# Mutating a nanobody against a SnoaL-like protein

The target is a SnoaL-like domain-containing protein from Streptomyces.

Target sequence: MTPNGFPDLPVRVRTYLDAHTRHDVPTAADCFAPAVVVVDDGRAHRGRDAVRAWLDRTSTEYTYTTTPLTAVPHDDRHWTVTQRLEGDFPGGTVDLAHAFTLDDDGRITELTITPCM

Starting nanobody, numbered sequentially rather than by an antibody scheme: EVQLVESGGRLVRTGGSLRLSCAASGFTSSLKQMGWFRQAPGKEREVVAAILLRFPVMWHADSVKGRFTISRDNAKNTVYLQMNSLKPEDTAVYYCAALRKPSKDLNRMEYWGQGTQVTVSS

The predicted pose of the binder on its target:
Amino acid sequence: MTPNGFPDLPVRVRTYLDAHTRHDVPTAADCFAPAVVVVDDGRAHRGRDAVRAWLDRTSTEYTYTTTPLTAVPHDDRHWTVTQRLEGDFPGGTVDLAHAFTLDDDGRITELTITPCM
Amino acid sequence: EVQLVESGGRLVRTGGSLRLSCAASGFTSSLKQMGWFRQAPGKEREVVAAILLRFPVMWHADSVKGRFTISRDNAKNTVYLQMNSLKPEDTAVYYCAALRKPSKDLNRMEYWGQGTQVTVSS
């Protein structure tokens, strides 16, 4: 399950989204720069160890599937991908905006996840 | 064991605002989902809002969308219901509820608080 409809996505963003959909935590974690910050609902997870722990929790505590809806480049290093999540949770469906920031090497240095309201 | 204590219910005028709080204690690390319910006299209890505690997912009933907002402060083991543009039909006892395993069946809750009365006057 990949975001095939978005051919211009940066390689590590595509790799991350694909690995995350498969619950392949090691592959997803490798897409991040060492000093990455993930902000989930205002809560920061700093560095690859903390982000790896965050990925492990979300892939084991919650059951859902994802479908990418849009991918918007703001510039070469800033992308927003909106994903629809479906699963056994309140409302059964939620759309989440994933704002990615990349470094010169194409690694993810920041990921901010917010609900689409 | 898990205990839920609501607070903040009171008498307010139509158009007013109120924030309810629900403090969780006990084995709170097991909780994954919380919600707000309400029961008006002579009516069945109905779900108002629900939230996942560690994933940014919130749900609100159509009757309160745009007026009520559920939120959480995980450091305090507390969820809130911000209630704006209150109407007389919002008059009810409001209950906090919690669940260890997330579910889209919003009525399937394991732990319940005692309730807090909200009365909206003309």

All structures here are computer models, and all effects on binding are predicted from them, not measured.

## Q to Y at position 33

Q33 in the binder's CDR1 rests against target P90. How does a tyrosine fare there?

Result: The design ranks far worse. It has no reliable pose, so the cause is uncertain, though the ring may be too bulky beside P90.

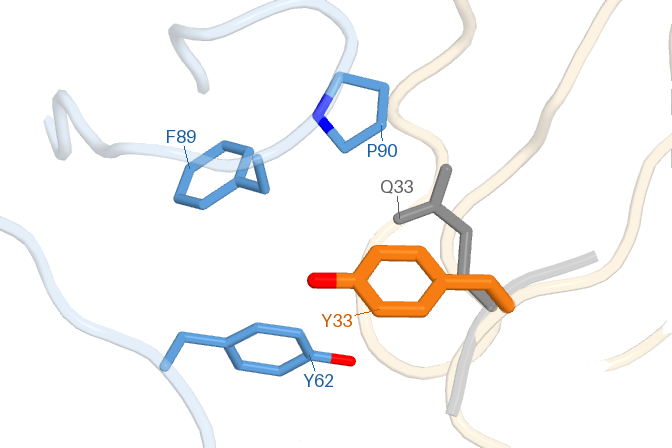
Q to Y at position 33 near target Y62, F89 and P90, with the old side chain gray, the new one orange and target residues blue. Each close-up shows one of several predicted models, with close polar atoms joined by dashes; the text counts only contacts that most of the models share.

## K to V at position 104

K104 in CDR3 makes a backbone hydrogen bond to target D88 and touches target F89 and G92. What does valine do?

Result: Predicted affinity is lower. The binder cannot be placed with confidence, leaving it unclear which contacts suffer.

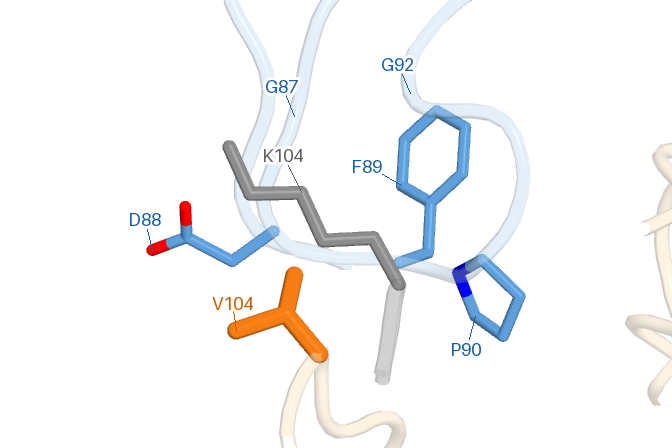
K to V at position 104, with target D88, F89 and G92.

## P to G at position 102

CDR3's P102 lies against target Y62. What follows from replacing it with glycine?

Result: The mutation is predicted to be very harmful, and no dependable pose emerges. Glycine lacks proline's nonpolar ring and backbone rigidity, either of which could matter.

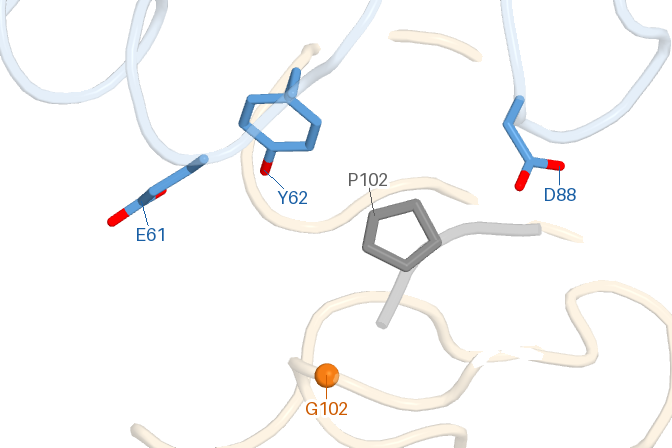
P to G at position 102, laid onto the parent's pose beside target E61, Y62 and D88.

## W to N at position 59

W59 in CDR2 covers P90 and G91 in a target loop. How does asparagine compare?

Result: This design ranks worse. Its pose is uncertain, but a small polar amide is plausibly a poorer partner for proline than a broad aromatic face.

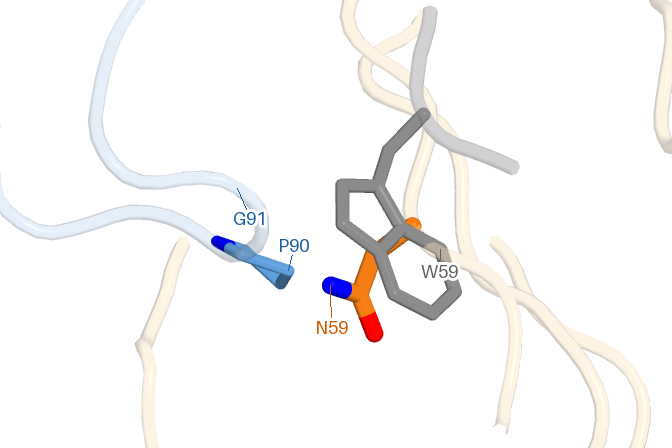
W to N at position 59, with target P90 and G91.

## K to A at position 104

What happens when the binder's K104 is trimmed to alanine?

Result: The nanobody is predicted to bind more weakly. As with valine, no trustworthy pose shows what becomes of the contacts with target D88, F89 and G92.

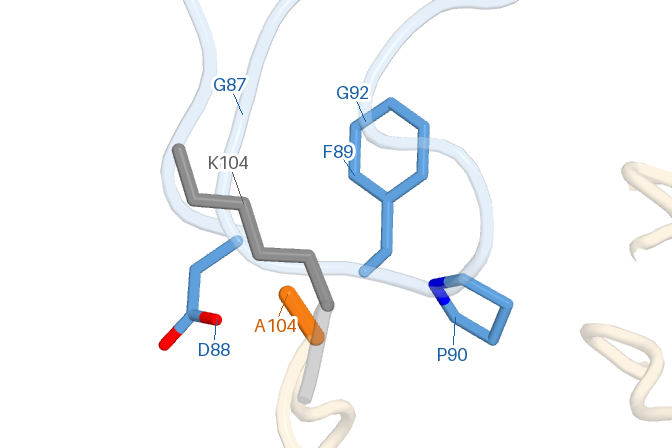
K to A at position 104, with target D88, F89 and G92.

## F to Y at position 55

F55 in CDR2 sits among target Y62, Y64, L85 and L96. What does adding a hydroxyl do?

Result: The design ranks better and becomes the parent sequence. Y55 keeps target L96 but now meets I113, P115 and D40, all on strands. It hydrogen-bonds to D40 and makes a backbone hydrogen bond to target D41. Tyrosine probably suits this spot because nonpolar surface adjoins an acidic group.

Binder R54 also gains a salt bridge to D40 and contact with D41, while losing its backbone hydrogen bond to target Y62. Binder P56 leaves target P115.

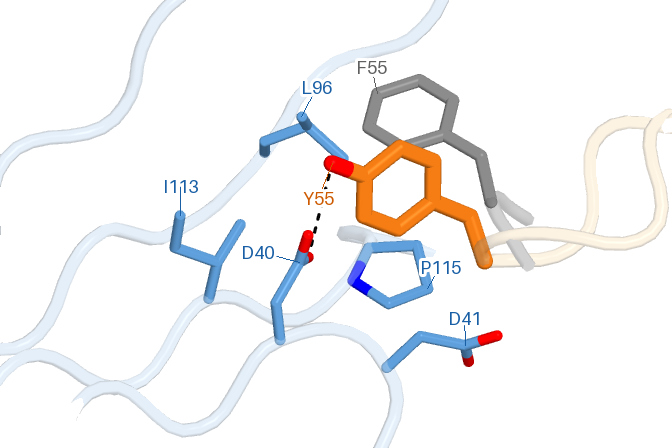
F to Y at position 55, with the old binder laid onto the new pose near target D40, D41, L96, I113 and P115.

## R to K at position 54

Binder R54 now pairs with target D40. How does another positive residue, lysine, perform?

Result: Predicted affinity is much higher, and the mutation is carried forward. K54 keeps the salt bridge and the contact with target D41, but drops the one with target Y62. The contacts do not explain so large a gain; lysine's smaller charged tip may simply fit more easily.

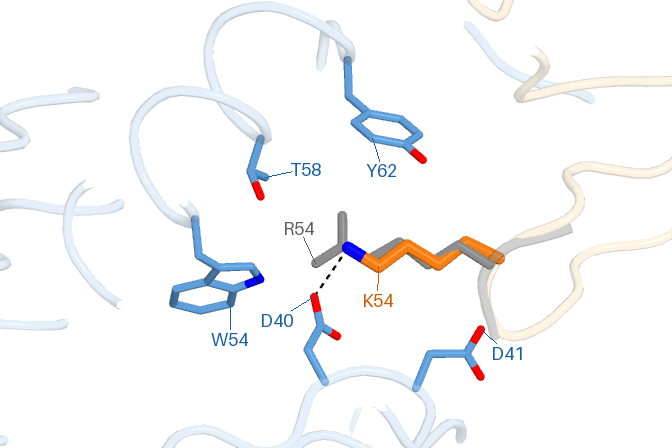
R to K at position 54, with target D40, D41 and Y62.

## S to T at position 103

S103 in CDR3 bonds to target D88, backbone to backbone. What does threonine change?

Result: The ranking is about the same. T103 keeps that hydrogen bond and adds another to D88, which may merely replace a bond to water. The parent sequence retains serine.

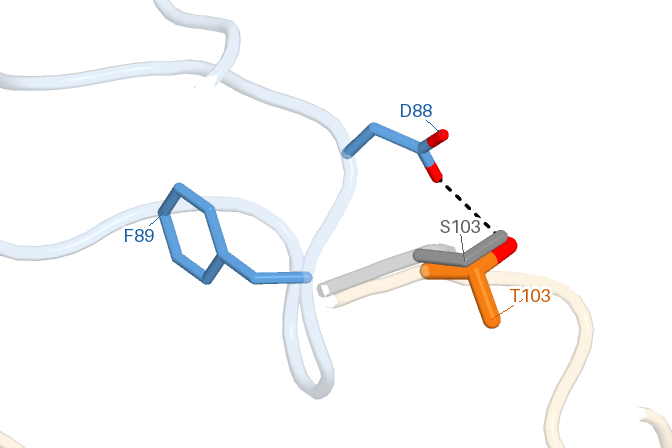
S to T at position 103, with target D88 and F89.

## L to Y at position 106

CDR3's L106 leans on target P90. What is the effect of tyrosine?

Result: The mutation is predicted to be harmless, but is not kept. Y106 only grazes P90, and binder K101 loses its hydrogen bond to the backbone of target T60. Neither contact seems decisive.

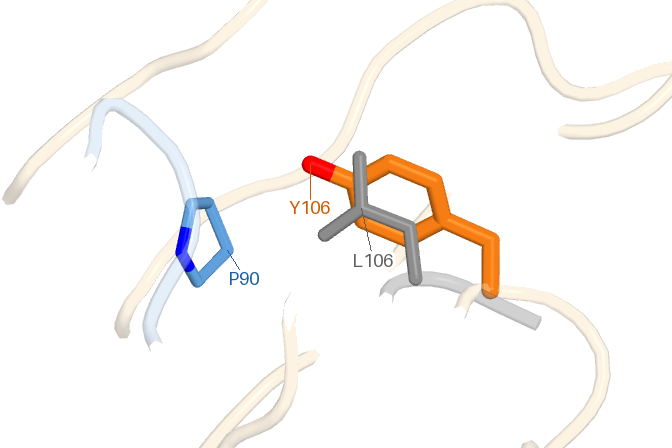
L to Y at position 106, with target P90.

## I to V at position 51

I51 in CDR2 just brushes target P90. How does the shorter valine fare?

Result: It ranks worse, although it brushes P90 too. Binder K32 loses its salt bridge to target E61 and its contact with target Y62, while binder S103 loses its backbone bond to target D88. Isoleucine may help position the binding loops indirectly.

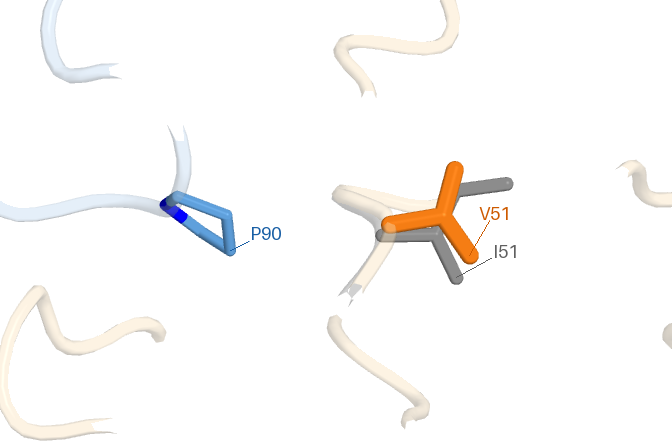
I to V at position 51, with target P90.

## L to Y at position 53

CDR2's L53 scarcely reaches target D41. What happens with the larger tyrosine?

Result: Predicted affinity is far lower. The contact with D41 stays marginal. Binder Y55 gains packing against target D40, but binder K32 parts from target E61 and Y62, and binder K101 loses its bond to target T60. The extra bulk may disturb neighboring loops.

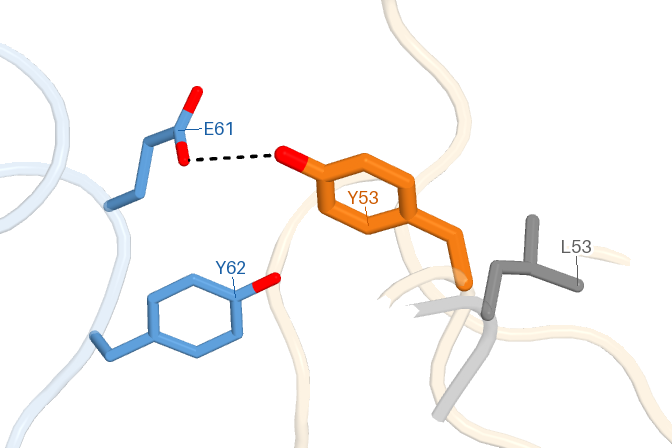
L to Y at position 53, with target E61 and Y62.

## P to H at position 102

In the parent sequence, binder P102 touches target Y62 and F89. How does histidine compare?

Result: The design is predicted to bind much more weakly. H102 keeps F89, trades Y62 for target T63 and hydrogen-bonds to the backbone of target D88. Binder K32 and K101 lose their links to target E61 and T60. Since glycine also fares badly, CDR3 probably depends on proline's shape.

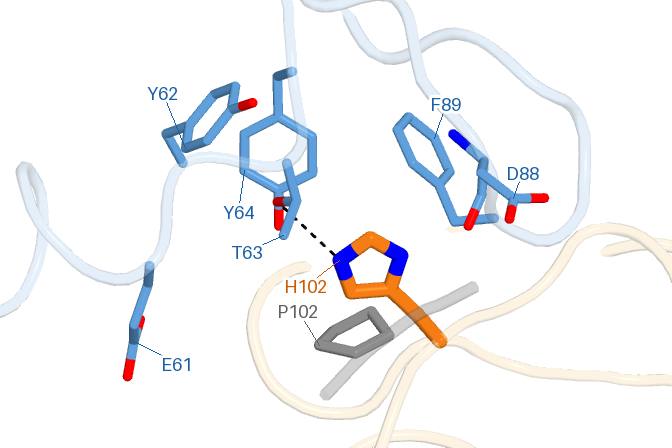
P to H at position 102, with target Y62, T63, D88 and F89.

## K to F at position 54

What comes of replacing the binder's charged K54 with an aromatic ring?

Result: This design ranks far worse. The salt bridge to target D40 disappears, as does binder Y55's hydrogen bond to it. F54 instead touches target R57 and makes backbone hydrogen bonds to target W54 and Y62, while Y55 picks up target H20 and W54. These new contacts apparently cannot replace the polar anchoring at D40.

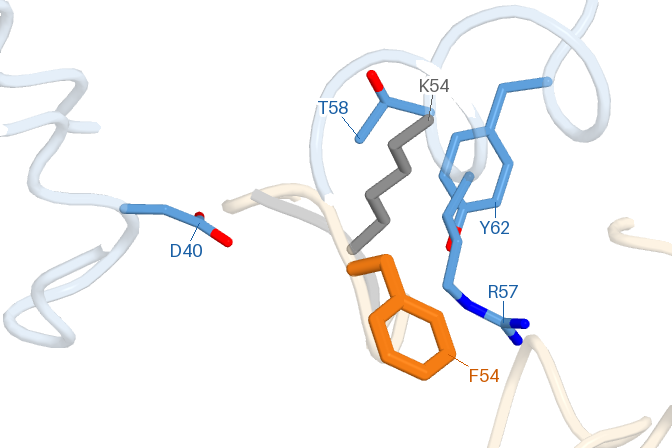
K to F at position 54, with the old binder laid onto the new pose near target D40, R57 and Y62.

## K to E at position 101

K101 in CDR3 hydrogen-bonds to the backbone of target T60. What does reversing its charge do?

Result: The mutation is predicted to be harmful. E101 has no lasting target contact, and target E61 switches its salt bridge from binder K32 to K54. Glutamate's side chain cannot donate a hydrogen bond as lysine's can, and E61 may repel it.

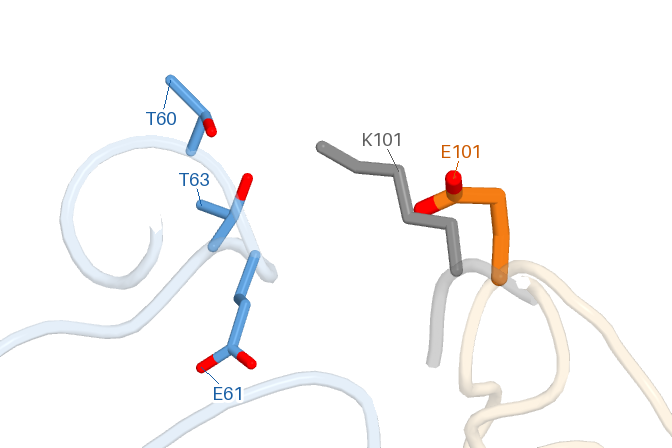
K to E at position 101, with target T60, E61 and T63.

## P to G at position 56

P56 in CDR2 now has no persistent target contact. How does glycine fare?

Result: The design is predicted to bind more tightly and becomes the parent sequence. G56 itself only skims target M117. Binder Y55 gains packing on target D40, and binder K54 shifts its packing from target D41 to Y62. Binder K32 loses its salt bridge to target E61, and binder L52 leaves Y62. A more flexible backbone may let positions 54 and 55 settle better.

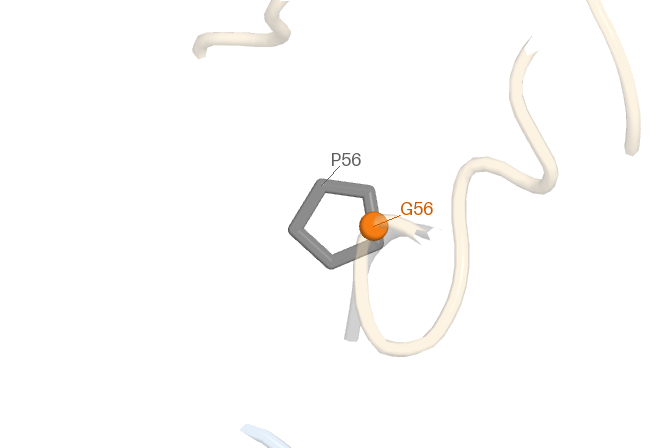
P to G at position 56, with no target residue near enough to draw.

## Y to H at position 55

What happens when histidine, another polar aromatic residue, replaces binder Y55?

Result: Predicted affinity is much lower. H55 still hydrogen-bonds to target D40 and touches target L96 and I113, but loses target P115 and D41, including the backbone bond. The D40 bond alone therefore seems insufficient, and tyrosine's longer reach probably matters too.

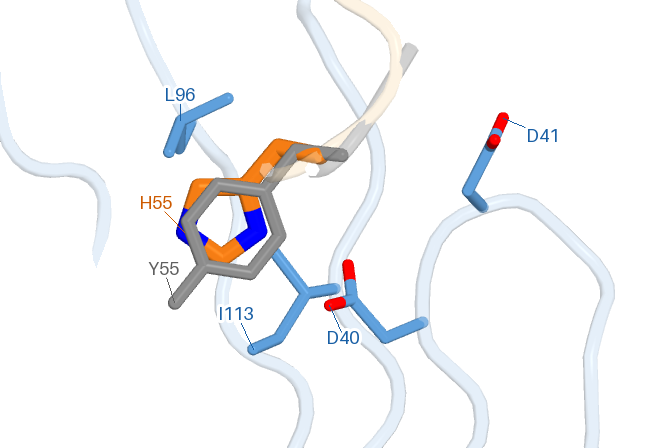
Y to H at position 55, with the old binder laid onto the new pose near target D40, D41, L96 and I113.

## S to T at position 103

In the current parent sequence, binder S103 only lightly contacts target D88, F89 and P90. What does threonine do in this setting?

Result: Predicted affinity is essentially unchanged, so serine stays. T103 gains a backbone-to-backbone bond and a further hydrogen bond to D88, showing that added bonds need not improve a design.

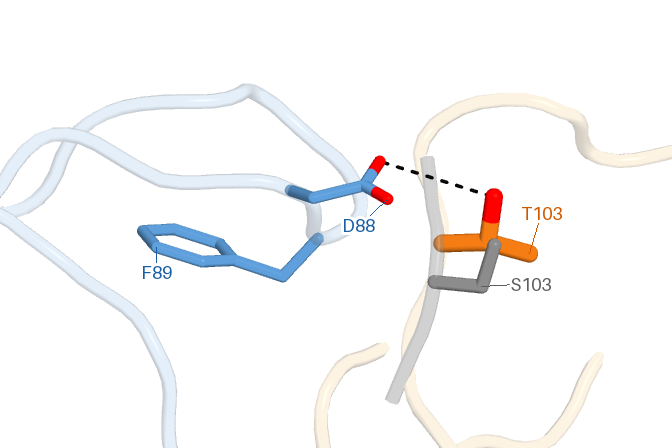
S to T at position 103, with target D88 and F89.

## M to P at position 58

M58 in CDR2 has glancing contact with target G91 and M117. How does proline compare?

Result: It ranks about level and is not adopted. P58 grazes target P90 and G91, and binder W59 gains contact with G91. Position 58 appears peripheral to the interface.

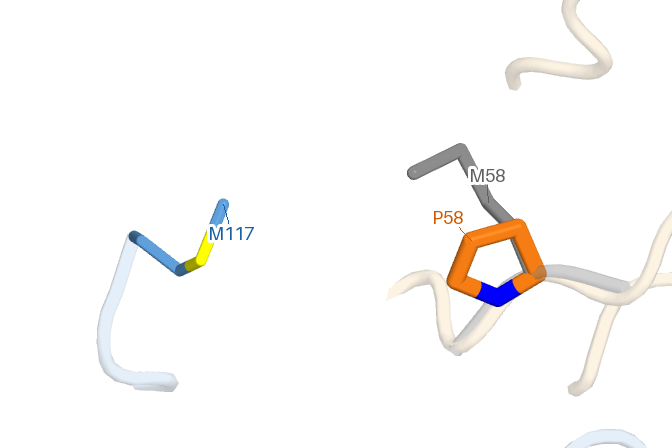
M to P at position 58, with target M117.

## K to G at position 104

Binder K104 now lies against target D88 and makes a backbone hydrogen bond to it. What if its side chain is removed?

Result: The mutation is predicted to be harmless, though lysine is retained. G104 loses the packing but keeps the bond, suggesting that the backbone matters most here. Valine and alanine rank worse on the starting sequence, so the difference could lie in either the residue or the parent sequence.

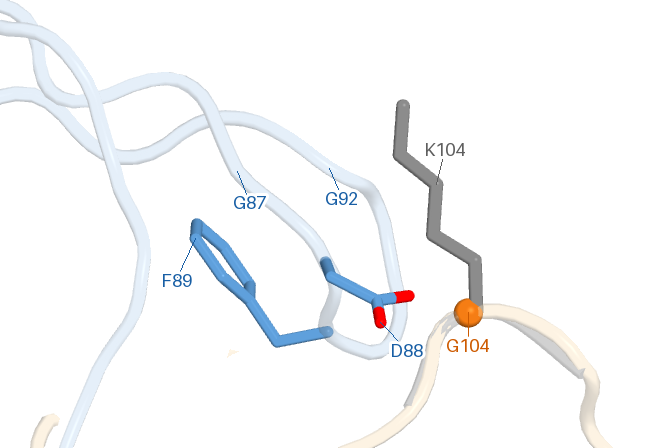
K to G at position 104, with target G87, D88, F89 and G92.

## What this target wants from a binder

The best design combines R to K at position 54, F to Y at position 55 and P to G at position 56. It ranks far better than the start, and its interface is modelled with confidence.

Final sequence: EVQLVESGGRLVRTGGSLRLSCAASGFTSSLKQMGWFRQAPGKEREVVAAILLKYGVMWHADSVKGRFTISRDNAKNTVYLQMNSLKPEDTAVYYCAALRKPSKDLNRMEYWGQGTQVTVSS

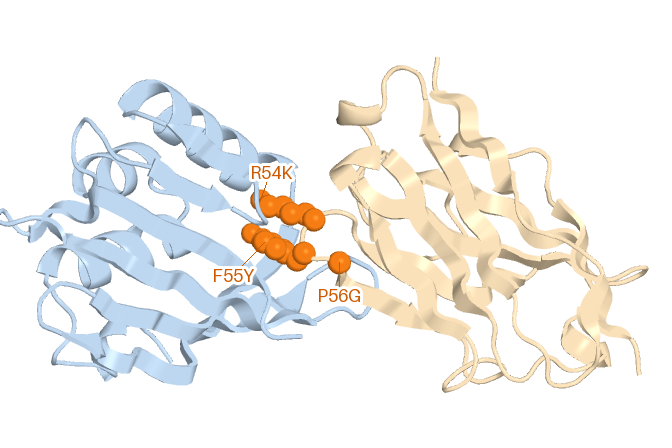
The final complex, with the target pale blue, the binder pale orange and side chains that differ from the start as orange spheres.

The predictions favor a CDR2 anchored at target D40. Lysine at binder position 54 supplies the salt bridge, and tyrosine at 55 adds a hydrogen bond while covering target L96, I113 and P115. Glycine is preferred to proline at 56, perhaps for flexibility. Framework R72 pairs with target D41, though its contribution is untested.

Around target Y62, F89 and P90, the predictions favor keeping the binder's glutamine at 33, tryptophan at 59 and proline at 102, with a backbone bond from 104 to target D88. Binder positions 58, 103 and 106 tolerate the mutations tried, without gain.

The changes they disfavor in the binder are phenylalanine at 54, histidine at 55, bulky tyrosine at 33 or 53, smaller residues at 51 or 59, a negative charge at 101 and loss of proline at 102. On the starting sequence, they also disfavor valine and alanine at 104.